# Tuning an antibody Fv against an acyl carrier protein

The starting design is an antibody Fv that sits across a largely helical face of an acyl carrier protein from Streptomycetaceae, with CDR-H3 at the centre of the interface. Every structure and outcome here comes from computation, and no affinity has been measured.

Target: MNHIHDEVRKFLIERGMPAEFADGDDLFAVGGLSSLMAMQIVTWVERHFDIPVRADDLRLTNFRSVESICAFIESRTSSLSVTTTGLR

Starting Fv: VH: QVQLVESGPALVKPTQTLTLTCSFSGFSLSDSDAVISWIRQPPGKALEWLALIDYYDIKEYSSSLKTRLTISKDTSKSQVVLTMTNMDPVDTATYYCARNDKEYIAPVGLIELWGRGTLVTVSS VL: QPVLTQPPSASGTPGQRVTISCSGSSSNIGAGYVSWYQQVPGTAPKLLIYGNDERPSGVPDRFSGSKSATSASLAISGLQSEDEADYYCAAADFELDDPGVFGGGTKLTVL

Numbering is sequential along each chain, not by an antibody scheme. Binder residues carry VH or VL, and all others belong to the target.

VH Ile105 reaches into a hydrophobic patch of Ala38, Val42, Leu58, Leu60 and Phe63, while the CDR-H3 backbone hydrogen-bonds to that of Leu58 and Leu60. In CDR-H2, VH Glu60 hydrogen-bonds to Ser35. VL Tyr33 rests against Val42 and Leu58, and VL Phe94 covers Leu36, Met39 and Gln40.

## CDR-H3 and the neighbouring VL loops

VH Y104V + VH I105L + VL A92L is predicted to destabilize the complex greatly. Originally, VH Tyr104 leans on Leu58, VH Ile105 fills the central patch and VL Ala92 grazes Leu36. The variant has no reliable pose, so there are no new contacts to tell the mutations apart.

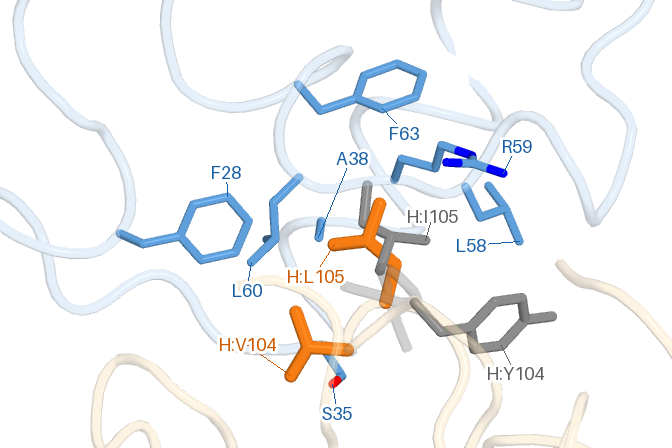
VH I105L and VH Y104V near Leu58, Leu60 and Phe63, with old side chains in gray, new ones in orange and target residues in blue. The close-ups each come from a single predicted structure, whose polar contacts are dashed; the text goes by what most predictions agree on, which may be fewer bonds.

If you make VH P107L + VL A31D + VL P99D, predicted binding drops sharply. VH Pro107 normally lies against Ser35, with VL Ala31 brushing Thr43 and Arg47, and VL Pro99 brushing Ser35 and Leu36. Again the pose is uncertain. Replacing two prolines may loosen the loops, but that is a guess.

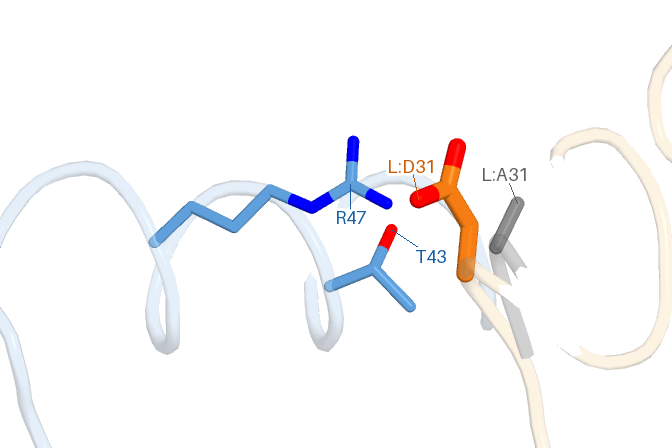
VL A31D near Thr43 and Arg47, with the variant laid onto the earlier design's pose.

VL G30L + VL Y33G + VL D97S is expected to lower affinity. VL Leu30 lacks the old backbone hydrogen bond to Arg47, and VL Ser97 only skims Leu36, where the aspartate made firmer contact. VL Gly33 has no side chain to cover Val42 and Leu58. All three positions give something up, so any could contribute.

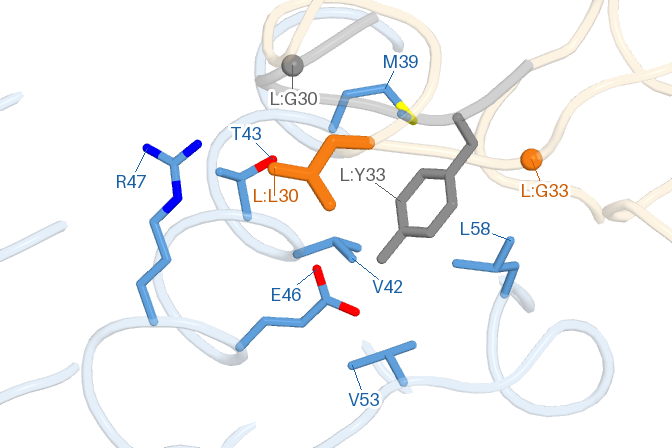
VL Y33G and VL G30L near Val42, Arg47 and Leu58.

VL Y33L + VL Y50I + VL E54D destabilizes the modelled complex. VL Leu33 keeps Leu58 but trades Val42 for Met39, and VL Ile50 still meets Ala55. VL Asp54 gains a salt bridge to Arg54 and a hydrogen bond to the Ala55 backbone. Those gains may not repay the loss of two aromatic rings, and VH Ile58 also slips off Phe28.

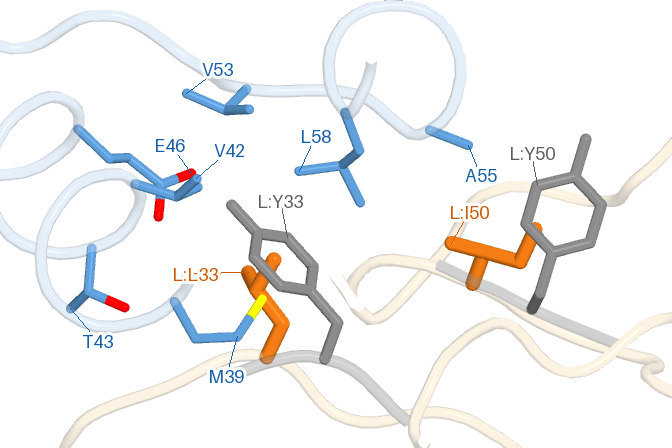
VL Y33L and VL Y50I near Met39, Val42, Ala55 and Leu58.

If you make VH D33E + VH I105L + VL G32S, predicted binding goes up. VH Leu105 keeps the Leu58 backbone hydrogen bond and the contacts with Leu58, Leu60 and Phe63, while exchanging Ala38 and Val42 for Phe28 and Arg59. Nearby, VH Glu103 gains contact with Arg59, and VL Tyr33 hydrogen-bonds to the Val53 backbone.

Leucine branches farther from the backbone than isoleucine, which may suit this patch. Neither VH Glu33 nor VL Ser32 holds a steady contact, though indirect effects remain possible. All three mutations carry forward into the best design so far.

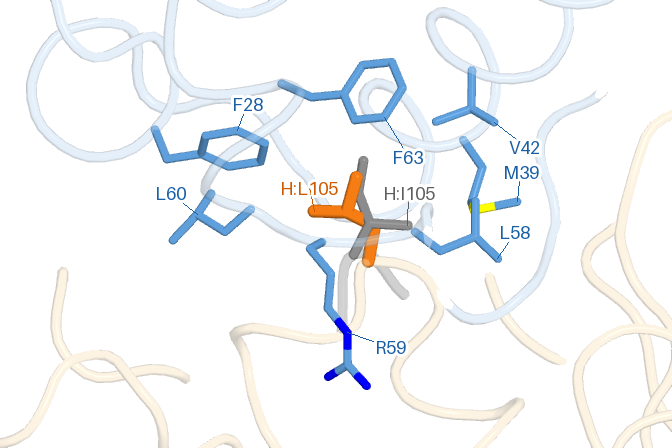
VH I105L among Phe28, Leu58, Arg59, Leu60 and Phe63.

VH K102P + VH Y104V + VL A92L is expected to weaken binding relative to that design. VH Lys102 had lain against Phe28, and VH Tyr104 against Ala55 and Leu58. Their replacements only graze Leu60 and Leu58, respectively. VL Leu92 gains packing with Leu36 and Met39, but the thinner CDR-H3 contact plausibly outweighs it.

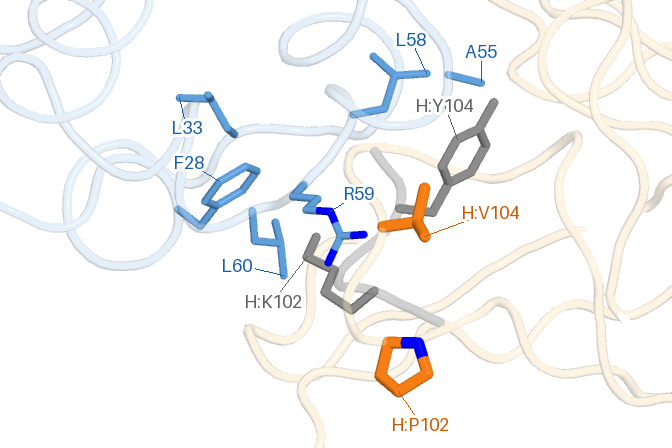
VH Y104V and VH K102P near Phe28, Ala55, Leu58 and Leu60.

## The Ser35 helix and CDR-H2

VH D31T + VL A92L + VL P99A is predicted to stabilize the complex. Where alanine hardly reached Leu36, VL Leu92 nestles against both Leu36 and Met39, a natural match for a larger nonpolar side chain. VH position 31 stays off the target, and VL Ala99 is as peripheral as the proline was. VH Ile58 also gains Phe28, Leu33 and Ser34.

VL Leu92 is the obvious candidate, but it also appears in two poorer variants and is never tested alone. The whole set is kept, giving a new best design so far.

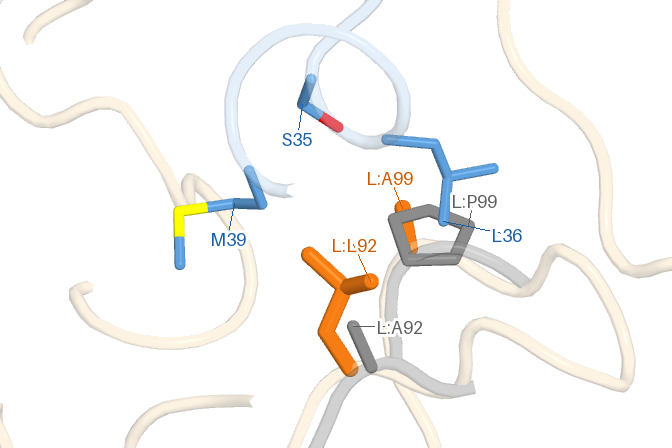
VL A92L and VL P99A beside Ser35, Leu36 and Met39.

If you make VH Y56F + VH E60Y + VL L92V, computed binding falls steeply. Without its hydroxyl, VH Phe56 loses the hydrogen bond to Arg64, along with the Ala29 contact. VH Tyr60 still bonds to the Ser35 backbone but no longer to its side chain, and the shorter VL Val92 misses Met39. A salt bridge from VH Glu33 to Arg64 also goes. The cost could be spread across these losses.

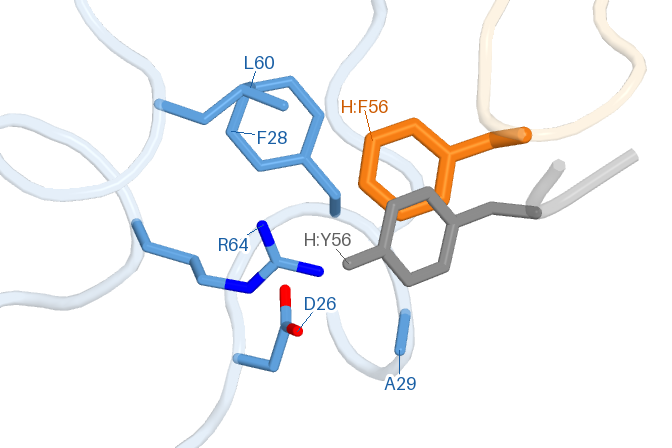
VH Y56F near Phe28, Ala29 and Arg64.

## The Val53 to Leu58 stretch and the flanking contacts

VL Y50E is expected to lower affinity substantially. This framework position touches Ala55 both before and after, so the contacts explain little. Glutamate may be a poor substitute for a broad ring against a methyl group, particularly with the acidic Asp56 next along the target chain. VH Ile58 and VH Lys102 also lose Phe28, suggesting a wider shift.

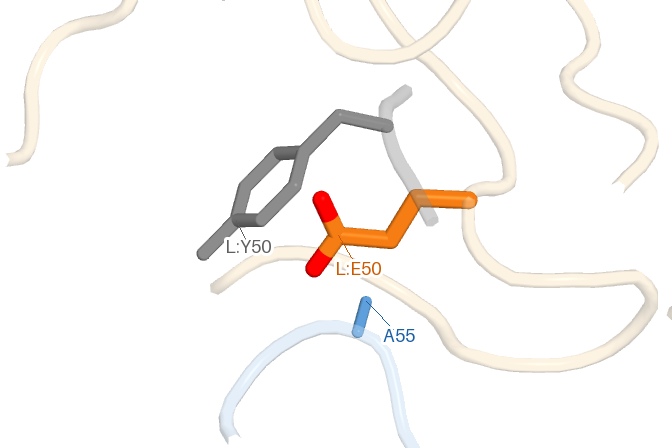
VL Y50E beside Ala55.

VL Y33G strongly destabilizes the predicted complex. The tyrosine covers Met39 and Leu58 and hydrogen-bonds to the Val53 backbone, whereas glycine keeps only a faint touch on Leu58. VH Glu103 also loses its Arg59 contact and Thr61 hydrogen bond. This single mutation shows that the side chain matters, perhaps partly by supporting CDR-H3.

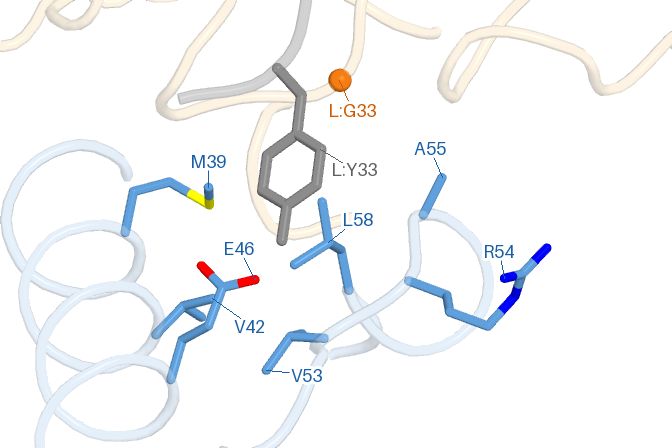
VL Y33G near Met39, Val53 and Leu58.

If you make VH I58L + VH A106L + VL Y50I, modelled binding goes down a long way. VH Ile58 spans Phe28, Gly32, Leu33 and Ser34, but leucine retains only Ser34. VH Leu106 adds Leu58 to its Met39 contact, and VL Ile50 stays on Ala55, yet VH Glu103 again lets go of Arg59 and Thr61. The lost contacts are plausible causes, though no mutation is isolated.

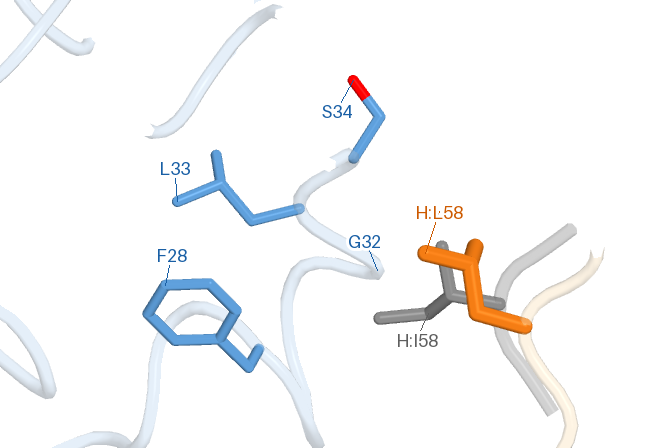
VH I58L near Phe28, Gly32, Leu33 and Ser34.

VL Y33F is expected to leave affinity about the same, and the best design so far keeps its tyrosine. Phenylalanine gives up the Val53 hydrogen bond but still covers Met39 and Leu58, adding packing with Val53 and Arg54. Taken with the glycine result, this suggests the ring matters and the hydroxyl is dispensable.

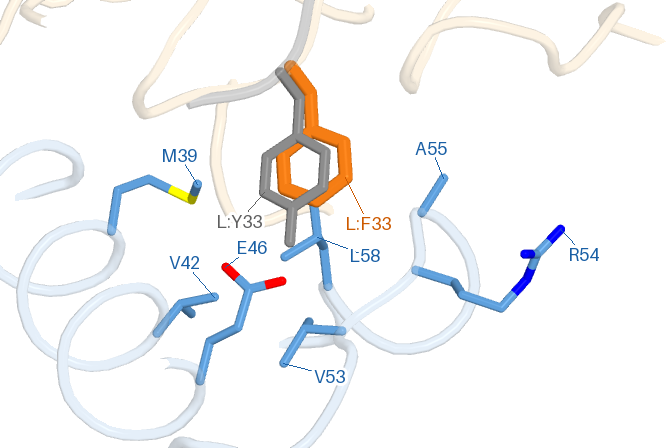
VL Y33F among Met39, Val53, Arg54 and Leu58.

## The central patch and its rim

VH L105E + VL L92V + VL D97M is predicted to destabilize the complex severely. Beforehand, VH Leu105 sits among Leu58, Arg59, Leu60 and Phe63, VL Leu92 meets Leu36 and Met39, and VL Asp97 skims Leu36. No dependable pose emerges afterwards. Burying a carboxylate in a greasy patch is costly, making VH Glu105 the leading suspect of the three.

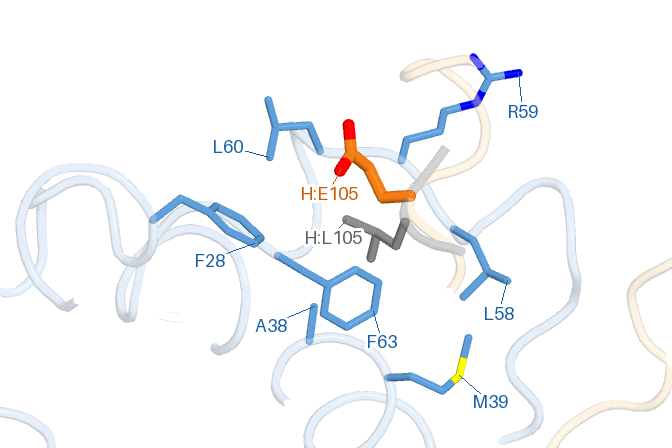
VH L105E near Leu58, Arg59, Leu60 and Phe63.

If you make VH L105A + VL G51E + VL F94Y, predicted binding declines drastically, again without a trustworthy pose. Alanine would leave much of the central patch empty. However, VL Glu51 also adds charge where glycine grazed Ala55, and VL Tyr94 adds a hydroxyl to the ring covering Leu36, Met39 and Gln40. Any of these could hurt.

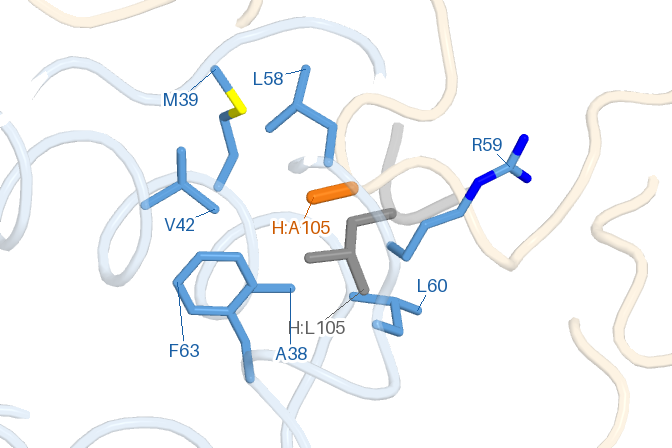
VH L105A near Leu58, Leu60 and Phe63.

VH A106D is expected to raise affinity. Aspartate contacts Met39 just as alanine did, with no new salt bridge or hydrogen bond to the target, while the adjacent VH Leu105 regains Phe28. The aspartate may adjust the loop's shape, but the contacts don't establish a mechanism. It carries forward into the best design so far.

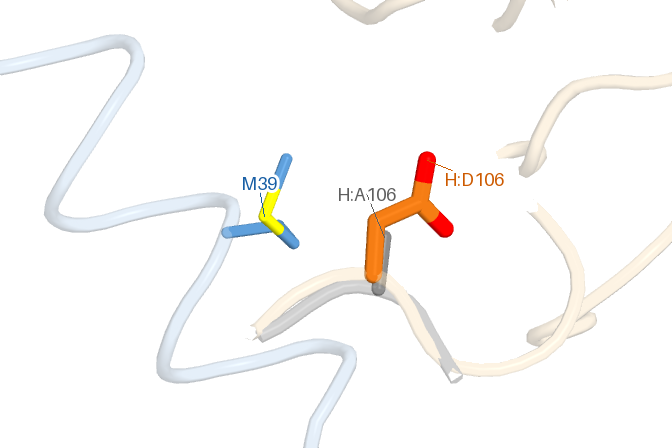
VH A106D beside Met39.

VH E60Y markedly destabilizes the computed complex. Tyrosine keeps the Ser34 and Ser35 contacts and the Ser35 hydrogen bonds, but loses the bond to the Leu36 backbone. VH Ile58 also comes away from Gly32, Leu33 and Ser34, and new contacts to Asp26 and Arg59 elsewhere don't compensate. A carboxylate suits the exposed backbone NH groups at the start of a helix, which may explain why both variants with this tyrosine fare poorly.

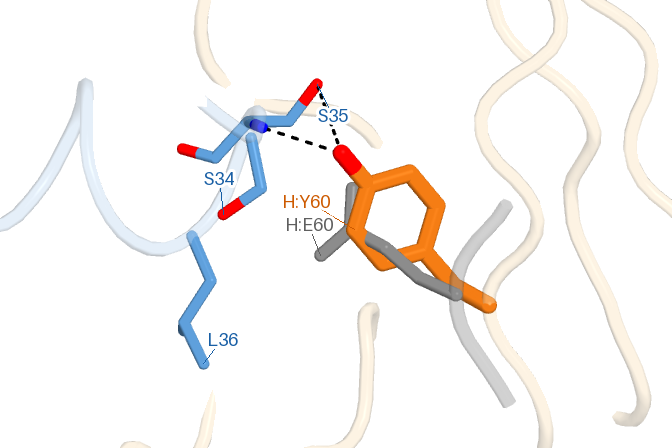
VH E60Y beside Ser34, Ser35 and Leu36.

If you make VH L105F + VL G30D + VL D93Y, expected binding drops considerably. VH Phe105 reaches Ala38, Met39 and Val42 but loses Phe28 and the Leu58 backbone hydrogen bond. VL Asp30, previously out of contact, forms a salt bridge with Arg47, while VL Tyr93 loses a slight touch on Leu36. The hydrogen bonds from VH Glu60 to the Ser35 side chain and VH Glu103 to Thr61 also disappear. The bulky ring at VH position 105 may push the loop out of register, though the other mutations could contribute.

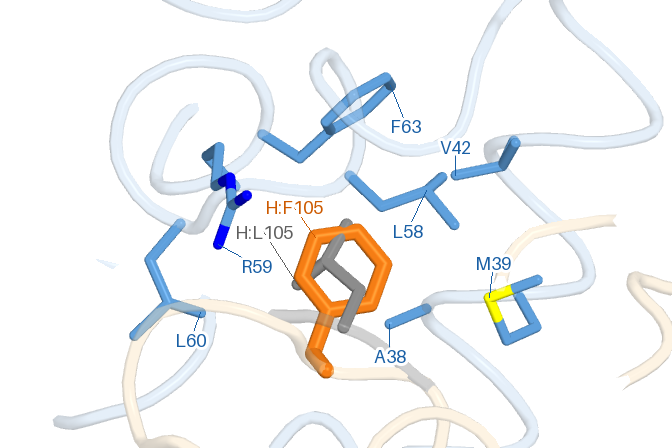
VH L105F among Ala38, Met39, Val42, Leu58, Leu60 and Phe63.

## The whole interface

The best design overall carries VH D31T + D33E + I105L + A106D and VL G32S + A92L + P99A. It is predicted to bind far better than the start, with a confidently modelled interface.

Final Fv: VH: QVQLVESGPALVKPTQTLTLTCSFSGFSLSTSEAVISWIRQPPGKALEWLALIDYYDIKEYSSSLKTRLTISKDTSKSQVVLTMTNMDPVDTATYYCARNDKEYLDPVGLIELWGRGTLVTVSS VL: QPVLTQPPSASGTPGQRVTISCSGSSSNIGASYVSWYQQVPGTAPKLLIYGNDERPSGVPDRFSGSKSATSASLAISGLQSEDEADYYCAALDFELDDAGVFGGGTKLTVL

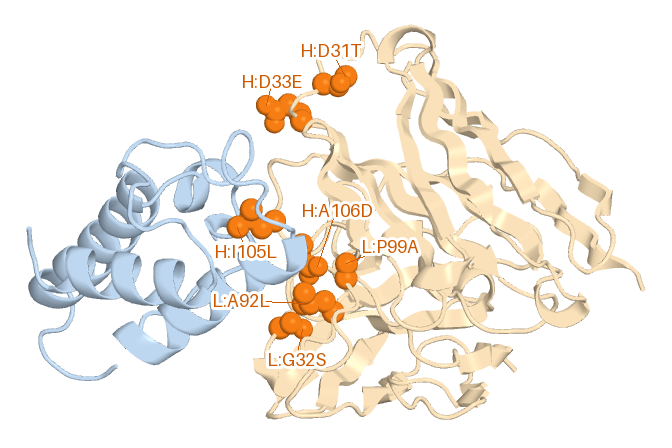
The final complex, with the target in pale blue, the binder in pale orange and side chains that differ from the start as orange spheres.

At the centre, the predictions favor a medium-sized aliphatic side chain at VH position 105, against Leu58, Leu60 and Phe63, with CDR-H3 hydrogen-bonded to the target's backbone. Leucine serves in the best design, while variants containing alanine, glutamate or phenylalanine all do much worse, albeit with other mutations present.

Around that centre, single mutations support an aromatic ring at VL position 33, tyrosine over glutamate at VL position 50, glutamate over tyrosine at VH position 60 and aspartate over alanine at VH position 106. Less direct evidence favors VL Leu92 beside VL Phe94 on Leu36 and Met39, VH Tyr104 on Leu58, and VH Tyr56 and VH Ile58 along the Phe28 loop. VH Glu103 adds a salt bridge to Arg59 and a hydrogen bond to Thr61.

The predictions argue against stripping away the flanking rings, putting charge into the central patch, or giving up the hydrogen bonds around Ser35 and CDR-H3 in exchange for more bulk or a peripheral salt bridge.